# Redesigning a minibinder for a DUF424 protein

Our target is a DUF424 domain-containing protein from Euryarchaeota.

Target sequence: MLLRIHRSADNKEVIGLCDRELIGRTFSEGEISISINEGFFGNQPTSEEEVIRVLMNGDNITIFGKRCVDLAVSHGILEPDSCRLINGIPYTTIIRI

Starting binder: MLVVEFIITRRDGEVVRLKTFADVRRYLRRAKARGAKPSDYPAFTVRYADGTAFEMPTPINVQ

A model of the two together, with the target as the first chain:
Amino acid sequence: MLLRIHRSADNKEVIGLCDRELIGRTFSEGEISISINEGFFGNQPTSEEEVIRVLMNGDNITIFGKRCVDLAVSHGILEPDSCRLINGIPYTTIIRI
Amino acid sequence: MLVVEFIITRRDGEVVRLKTFADVRRYLRRAKARGAKPSDYPAFTVRYADGTAFEMPTPINVQ
């Protein structure tokens, strides 16, 4: 799993989390085309323990991929059917208000 | 990298541009209080200080 933490102008975390194998790929379905950008998701392999810590504490997390989504679901962070799919691959942005 | 703008696309096609994450949270709290649903915001995008954007139309899961 790849994890990258960006900062907003008000010093809040903006987090990208994706399955490692998806980086640099482009998926198309209908009029939607999504490229898994290395600039947003990075290239840092991250332990499951650190990913769980970020999922528990982050307020703005973009999640892309079945492995990352399944991990969030198994820890009660996402409901199983709460994601959009592209080519069968789940994705969403969690925003804790 | 520094994120300097958040862009929320509404279902009616209106685009809301916000400079801080605190503004995003405030906007979404108000929308939720008025009964907005996740489907009302089909796209969420961030823009970086160097003028690039991560244009990935993601649904918003408000918690």

Every structure and binding change we discuss is computed, with nothing measured.

## Round 1: M1G+P59E

We begin with two loop replacements, M1G+P59E. The binder's Met1 makes a backbone hydrogen bond with target Arg7, while its Pro59 rests against target Arg84, Tyr91 and Thr92 and pairs backbones with Thr93.

Given M1G+P59E, the binder is predicted to bind better, so we keep both. Gly1 only grazes the target, Glu59 retains Arg84, and binder Pro57 now reaches target Ile32, Ile34 and Tyr91. An acid beside arginine may help, but we cannot credit either replacement alone.

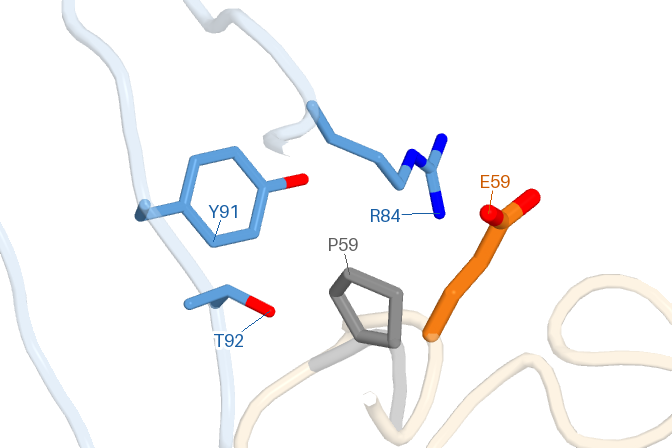
P59E beside target Arg84, Tyr91 and Thr92, with the old side chain gray, the new one orange and target residues blue. Dashes in these pictures mark polar contacts in a single prediction; the text goes by what most predictions agree on, which may be fewer bonds.

## Round 2: M56F

Next is M56F, in the binder's fourth strand, where methionine touches target Ile34, Phe41, Thr62 and Tyr91.

M56F is predicted to strengthen binding, and we carry it forward. The new ring lies against target Phe40, Phe41 and Thr62, and probably suits those aromatic neighbors better than a flexible chain does.

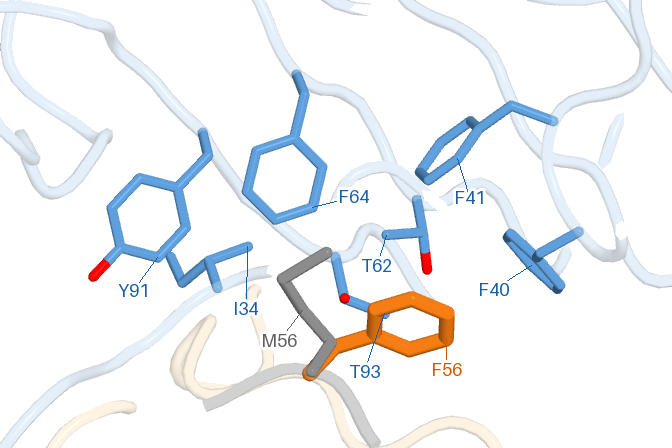
M56F among target residues including Phe40, Phe41 and Thr62.

## Round 3: F56D

F56D now puts an acid where that ring meets target Phe40, Phe41 and Thr62.

We expect a far weaker binder than the best design so far, so phenylalanine stays. Aspartate touches target Ile34 and hydrogen-bonds to the Ser35 backbone, abandoning the aromatic patch. A small, charged group presumably makes a poor partner for this greasy surface.

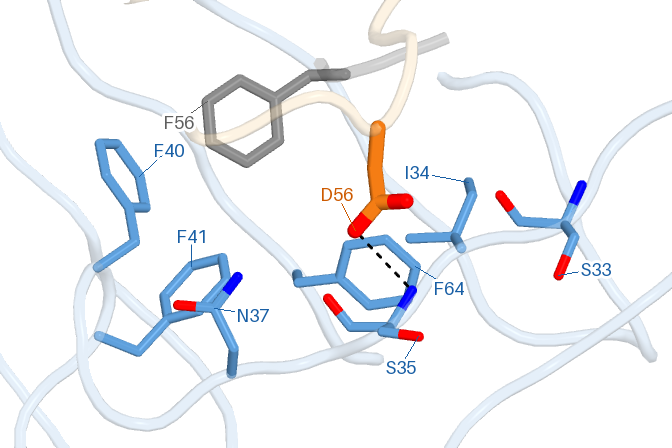
F56D near target Ile34, Ser35, Phe40 and Phe41.

## Round 4: F6V+I60N

F6V+I60N changes the binder's first and fifth strands. Phe6 covers target Ser8 and Val14, and Ile60 leans on target Ile95.

The pair is computed to be highly unfavorable for binding, and we drop it. No reliable arrangement of the complex emerges, so we have no contacts to interpret. Lost hydrophobic bulk at either position is only a possible explanation.

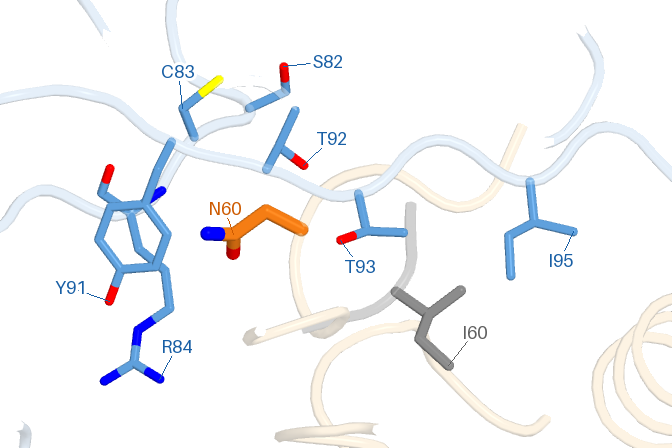
I60N, laid onto the earlier design's pose, near target Thr93 and Ile95.

## Round 5: K37L+T58S

Now consider K37L+T58S, both in binder loops. Lys37 has no lasting target contact. Thr58 touches target Phe64, Tyr91, Thr92 and Thr93, hydrogen-bonding to the last.

With K37L+T58S, the binder is expected to bind about as well, and we keep neither. Leu37 also finds no steady partner, and Ser58 retains only target Tyr91. This suggests that threonine's other contacts contribute little.

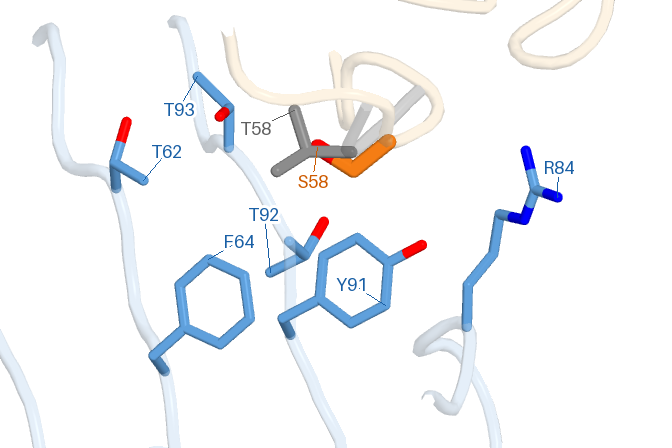
T58S beside target Phe64, Tyr91, Thr92 and Thr93.

## Round 6: I60A

I60A trims the fifth-strand isoleucine that rests on target Ile95.

I60A weakens predicted binding and is set aside. Alanine still reaches Ile95, but probably covers less of its nonpolar surface. Other contacts shift too: binder Tyr48, for example, loses its hydrogen bond to target His6.

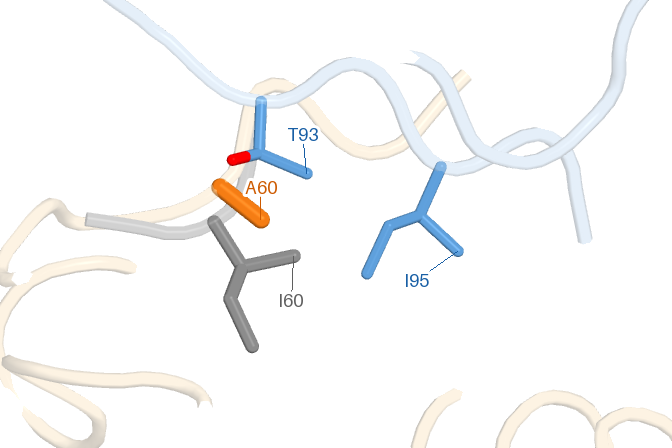
I60A with target Thr93 and Ile95.

## Round 7: Y48H+V62L

We turn to Y48H+V62L. Tyr48, in the binder's third strand, touches and hydrogen-bonds to target His6. Val62, in the fifth, meets target Ile97.

The pair is predicted to leave a much weaker binder, so we discard it. His48 touches target His6 without the hydrogen bond, Leu62 meets target Ile95 and Ile97, and binder Leu2 loses its hold on target Arg7 through Ala9. We cannot tell which replacement does the damage.

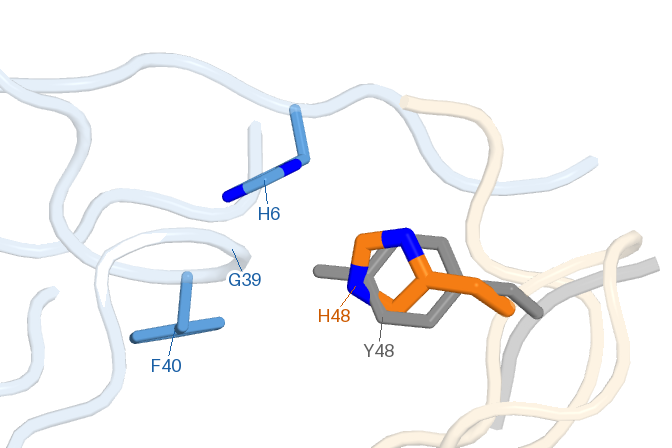
Y48H with target His6, Gly39 and Phe40.

## Round 8: F56L

F56L swaps the fourth-strand ring against target Phe40, Phe41 and Thr62 for a branched side chain.

F56L is modelled as unfavorable for binding, and the ring stays. Leucine keeps target Phe40 and Thr62 but loses Phe41, which binder Phe54 picks up. Being hydrophobic seems insufficient here, with size and aromatic shape probably mattering too.

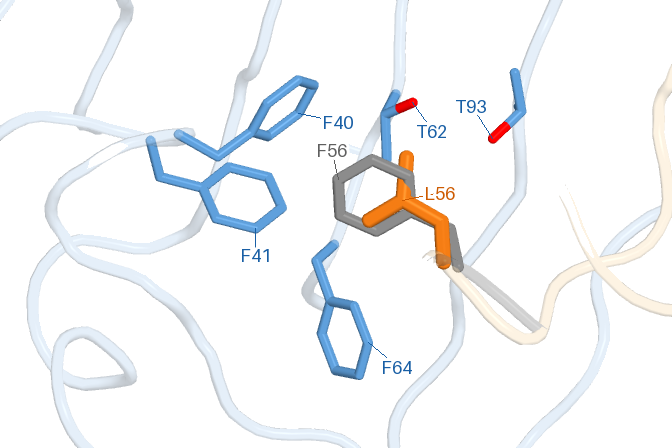
F56L facing target Phe40, Phe41 and Thr62.

## Round 9: Y48I

Back in the third strand, Y48I replaces the tyrosine that hydrogen-bonds to target His6.

If the binder is given Y48I, it is predicted to bind worse, so we keep tyrosine. Isoleucine still touches His6, but its side chain cannot hydrogen-bond, and binder Leu2 again loses its contacts. These changes alone do not establish the cause.

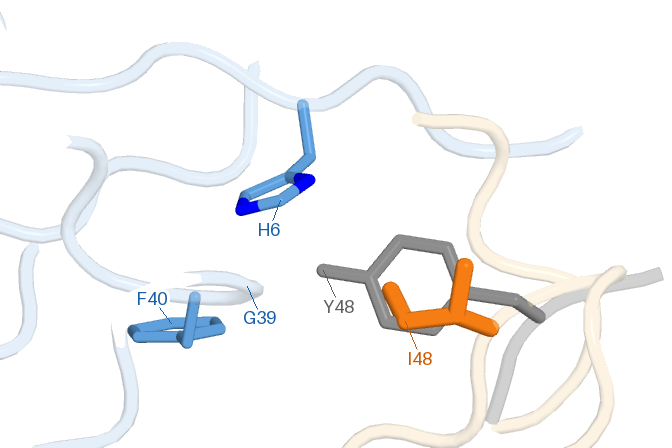
Y48I beside target His6, Gly39 and Phe40.

## Round 10: F6Y+E59K

F6Y+E59K adds a hydroxyl and reverses a charge. Binder Phe6 sits on target Ser8 and Val14, and binder Glu59 against target Arg84.

The pair is expected to weaken binding, and we drop it. Tyr6 hydrogen-bonds to target Ser8, and Lys59 to target Ser82, Thr92 and Thr93, so new hydrogen bonds guarantee nothing. Lysine may be repelled by Arg84, or the hydroxyl may be costly to bury.

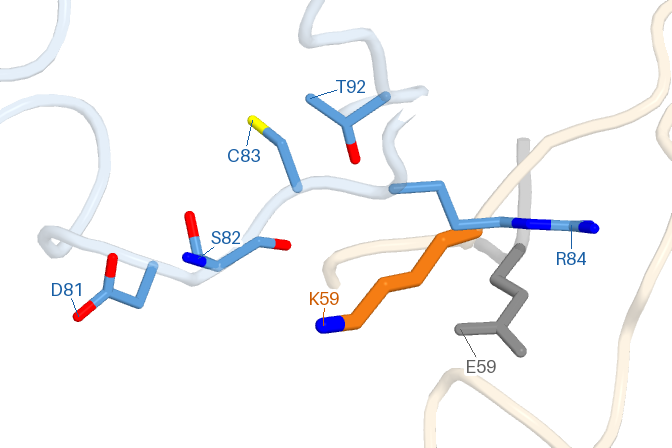
E59K near target Ser82, Cys83, Arg84 and Thr92.

## Round 11: L2K+T58W

L2K+T58W alters two binder loops. Leu2 lies along target Arg7, Ser8 and Ala9, and Thr58 nestles against target Phe64 and Tyr91 through Thr93.

The prediction is a far weaker binder, and neither replacement stays. Lys2 merely brushes its stretch, while Trp58 trades threonine's partners for target Ile95. Tryptophan may be too bulky, or lysine unwelcome beside Arg7.

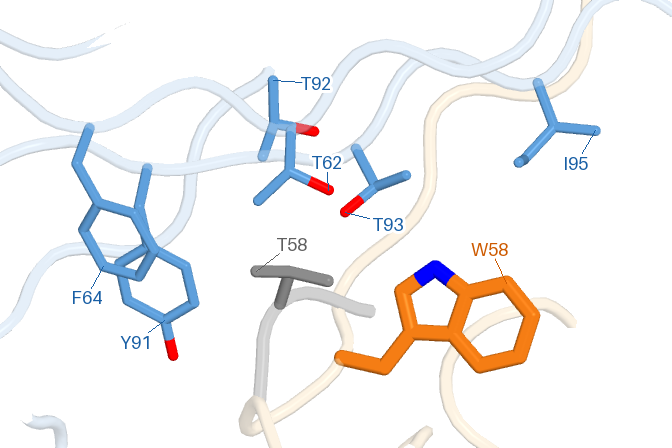
T58W among target Phe64, Tyr91, Thr93 and Ile95.

## Round 12: F21L

F21L takes us to the binder's first helix. Phe21 touches target Lys12, Asp59, Asn60 and Ile95, and its backbone hydrogen-bonds to Asp10.

F21L is predicted to be strongly unfavorable, so phenylalanine remains. Leucine preserves the backbone bond but loses target Asp59 and Ile95. The ring apparently spans a gap that leucine cannot.

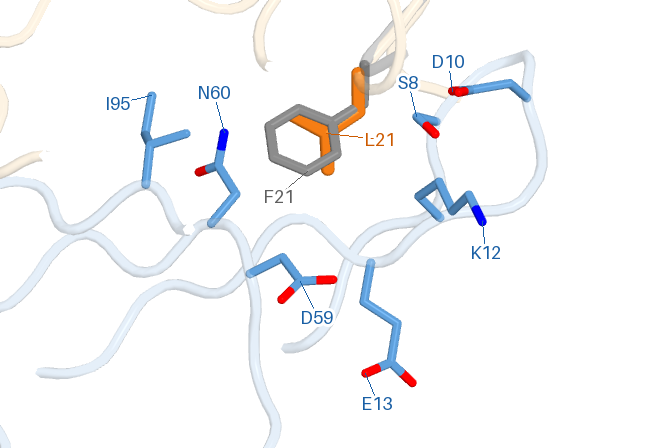
F21L with target Asp10, Lys12, Asp59, Asn60 and Ile95.

## Round 13: P42K

P42K replaces a third-strand proline that by now only skims target Arg84.

Given P42K, the binder is predicted to bind better, making this the best design so far. Yet Lys42 has no persistent target contact. Binder Gln63 now rests against target Arg96, and binder Thr58 shifts its hydrogen bond to the target's Thr93 backbone. The effect may be indirect, and the contacts do not really explain it.

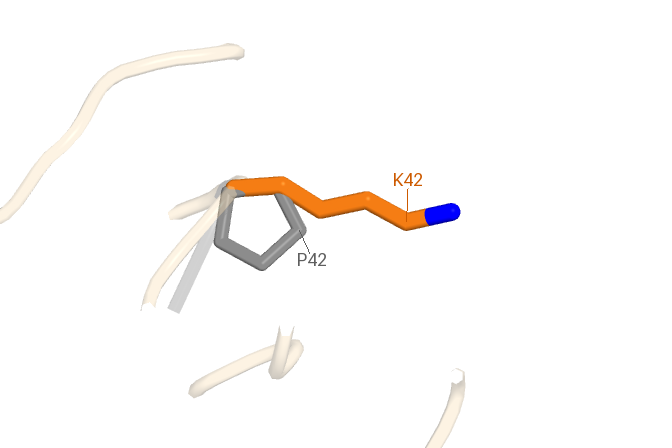
P42K, with no target residue near enough to draw.

## Round 14: V3I

V3I enlarges a first-strand valine that touches target Val14 and pairs backbones with Arg7 and Ala9.

V3I leaves predicted binding essentially unchanged, so valine stays. Isoleucine keeps those contacts and adds target His6. The shared backbone pairing may matter more than the extra reach.

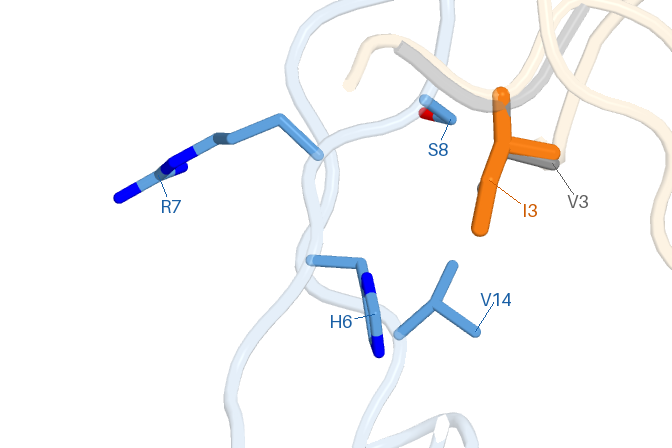
V3I beside target His6, Arg7, Ser8 and Val14.

## Round 15: V3Y+L28M

V3Y+L28M replaces that same valine on target Val14, along with a first-helix leucine on target Ile95.

We expect this to leave a weaker binder, and keep neither. Tyr3 retains the backbone pairing and adds target His6 and Phe40, while Met28 scarcely reaches target Ile95 and Ile97. Looser helix packing or crowding by tyrosine could be responsible.

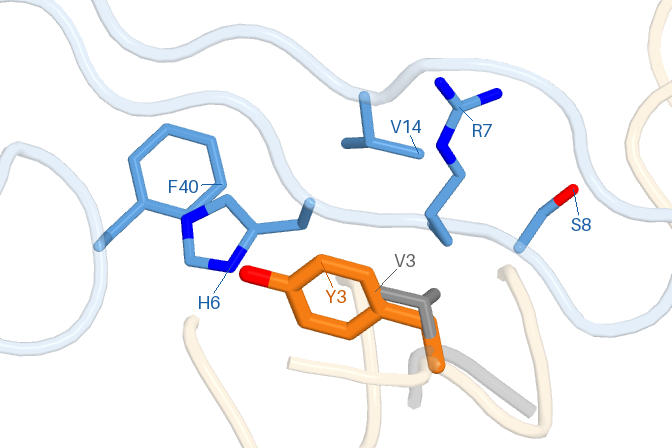
V3Y near target His6, Val14 and Phe40.

## Round 16: V3Y+F56S

V3Y+F56S again enlarges the valine on target Val14, while removing the ring against target Phe40, Phe41 and Thr62.

The combination is computed to be very unfavorable and is dropped. Tyr3 loses the backbone bond to target Arg7, and Ser56 only grazes target Thr62 and Thr93. Losing the ring plausibly hurts, as it did before, though tyrosine may contribute.

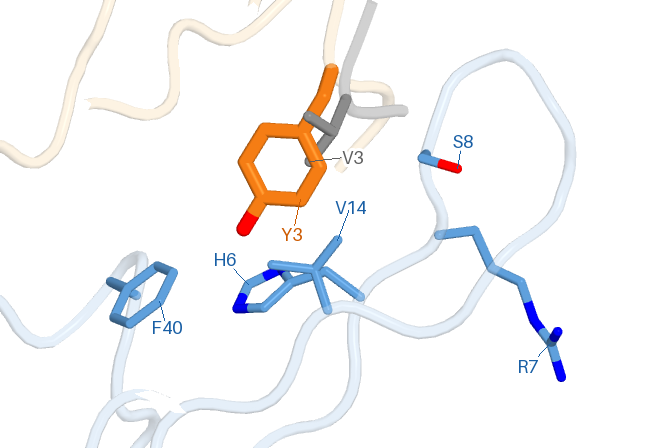
V3Y alongside target His6, Arg7, Ser8 and Val14.

## Round 17: V3I+N61V

V3I+N61V changes two strand residues that pair with the target's backbone: Val3 with Arg7 and Ala9, and Asn61 with Thr93 and Ile95.

With both, the binder is expected to bind much as before, and we adopt neither. The pairing survives, Ile3 adds target His6, and Val61 adds target Leu78 and Thr92. Backbone bonds need no particular side chain, which may explain the tolerance.

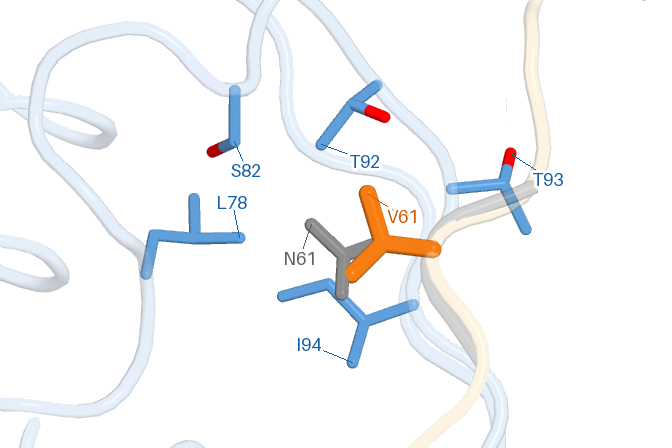
N61V near target Leu78, Thr92 and Thr93.

## Round 18: Y48L

Y48L puts leucine in place of the third-strand tyrosine bonded to target His6.

Y48L leaves modelled binding about the same and is not carried forward. Leucine hardly touches His6, and binder Leu2 loses its contacts. Because Y48I also lost the hydrogen bond and the Leu2 contacts, those losses alone cannot explain its penalty.

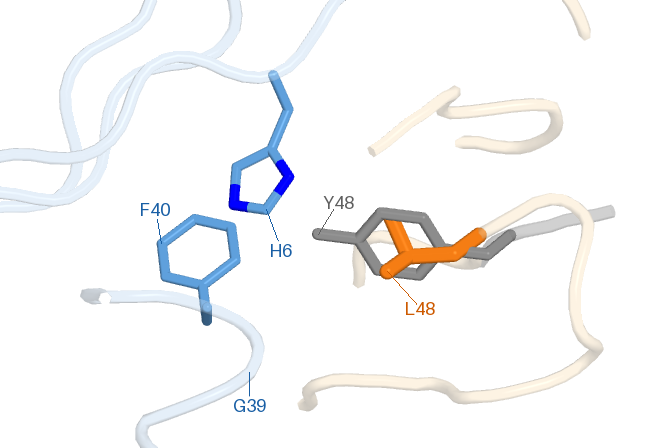
Y48L with target His6, Gly39 and Phe40.

## M1G+P42K+M56F+P59E

Our best design overall carries M1G+P42K+M56F+P59E. It is predicted to bind far better than the start, with a confidently modelled interface.

Final binder: GLVVEFIITRRDGEVVRLKTFADVRRYLRRAKARGAKPSDYKAFTVRYADGTAFEFPTEINVQ

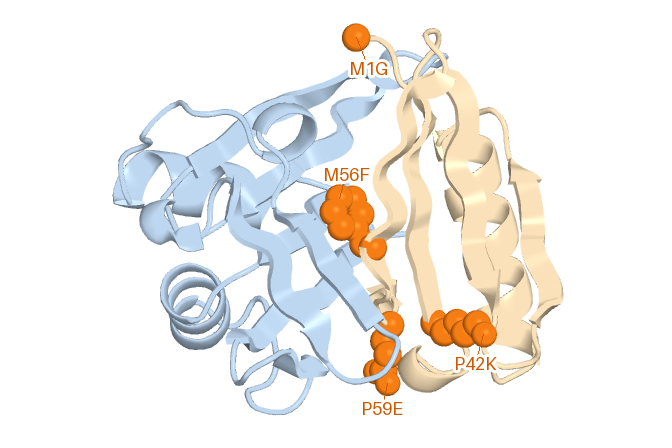
The final complex, with the target pale blue, the binder pale orange and side chains that differ from the start as orange spheres.

So what does this target want? Most clearly, the predictions favor two binder phenylalanines: Phe56 against target Phe40 and Phe41, and Phe21 reaching from target Lys12 to Ile95. Leucine falls short at both. They also favor isoleucine over alanine at binder position 60, against target Ile95.

Binder positions 3 and 61 pair with the target's backbone and tolerate modest side-chain changes. Position 48 accepts tyrosine or leucine, but fares worse with isoleucine. Lys42 is favored for unclear reasons, and Gly1 with Glu59 as a pair.

The predictions argue against small polar residues at binder position 56 and, less certainly because they came with other replacements, against Tyr3, Trp58 and Lys59. Above all, they favor preserving well-fitted hydrophobic side chains over simply adding contacts.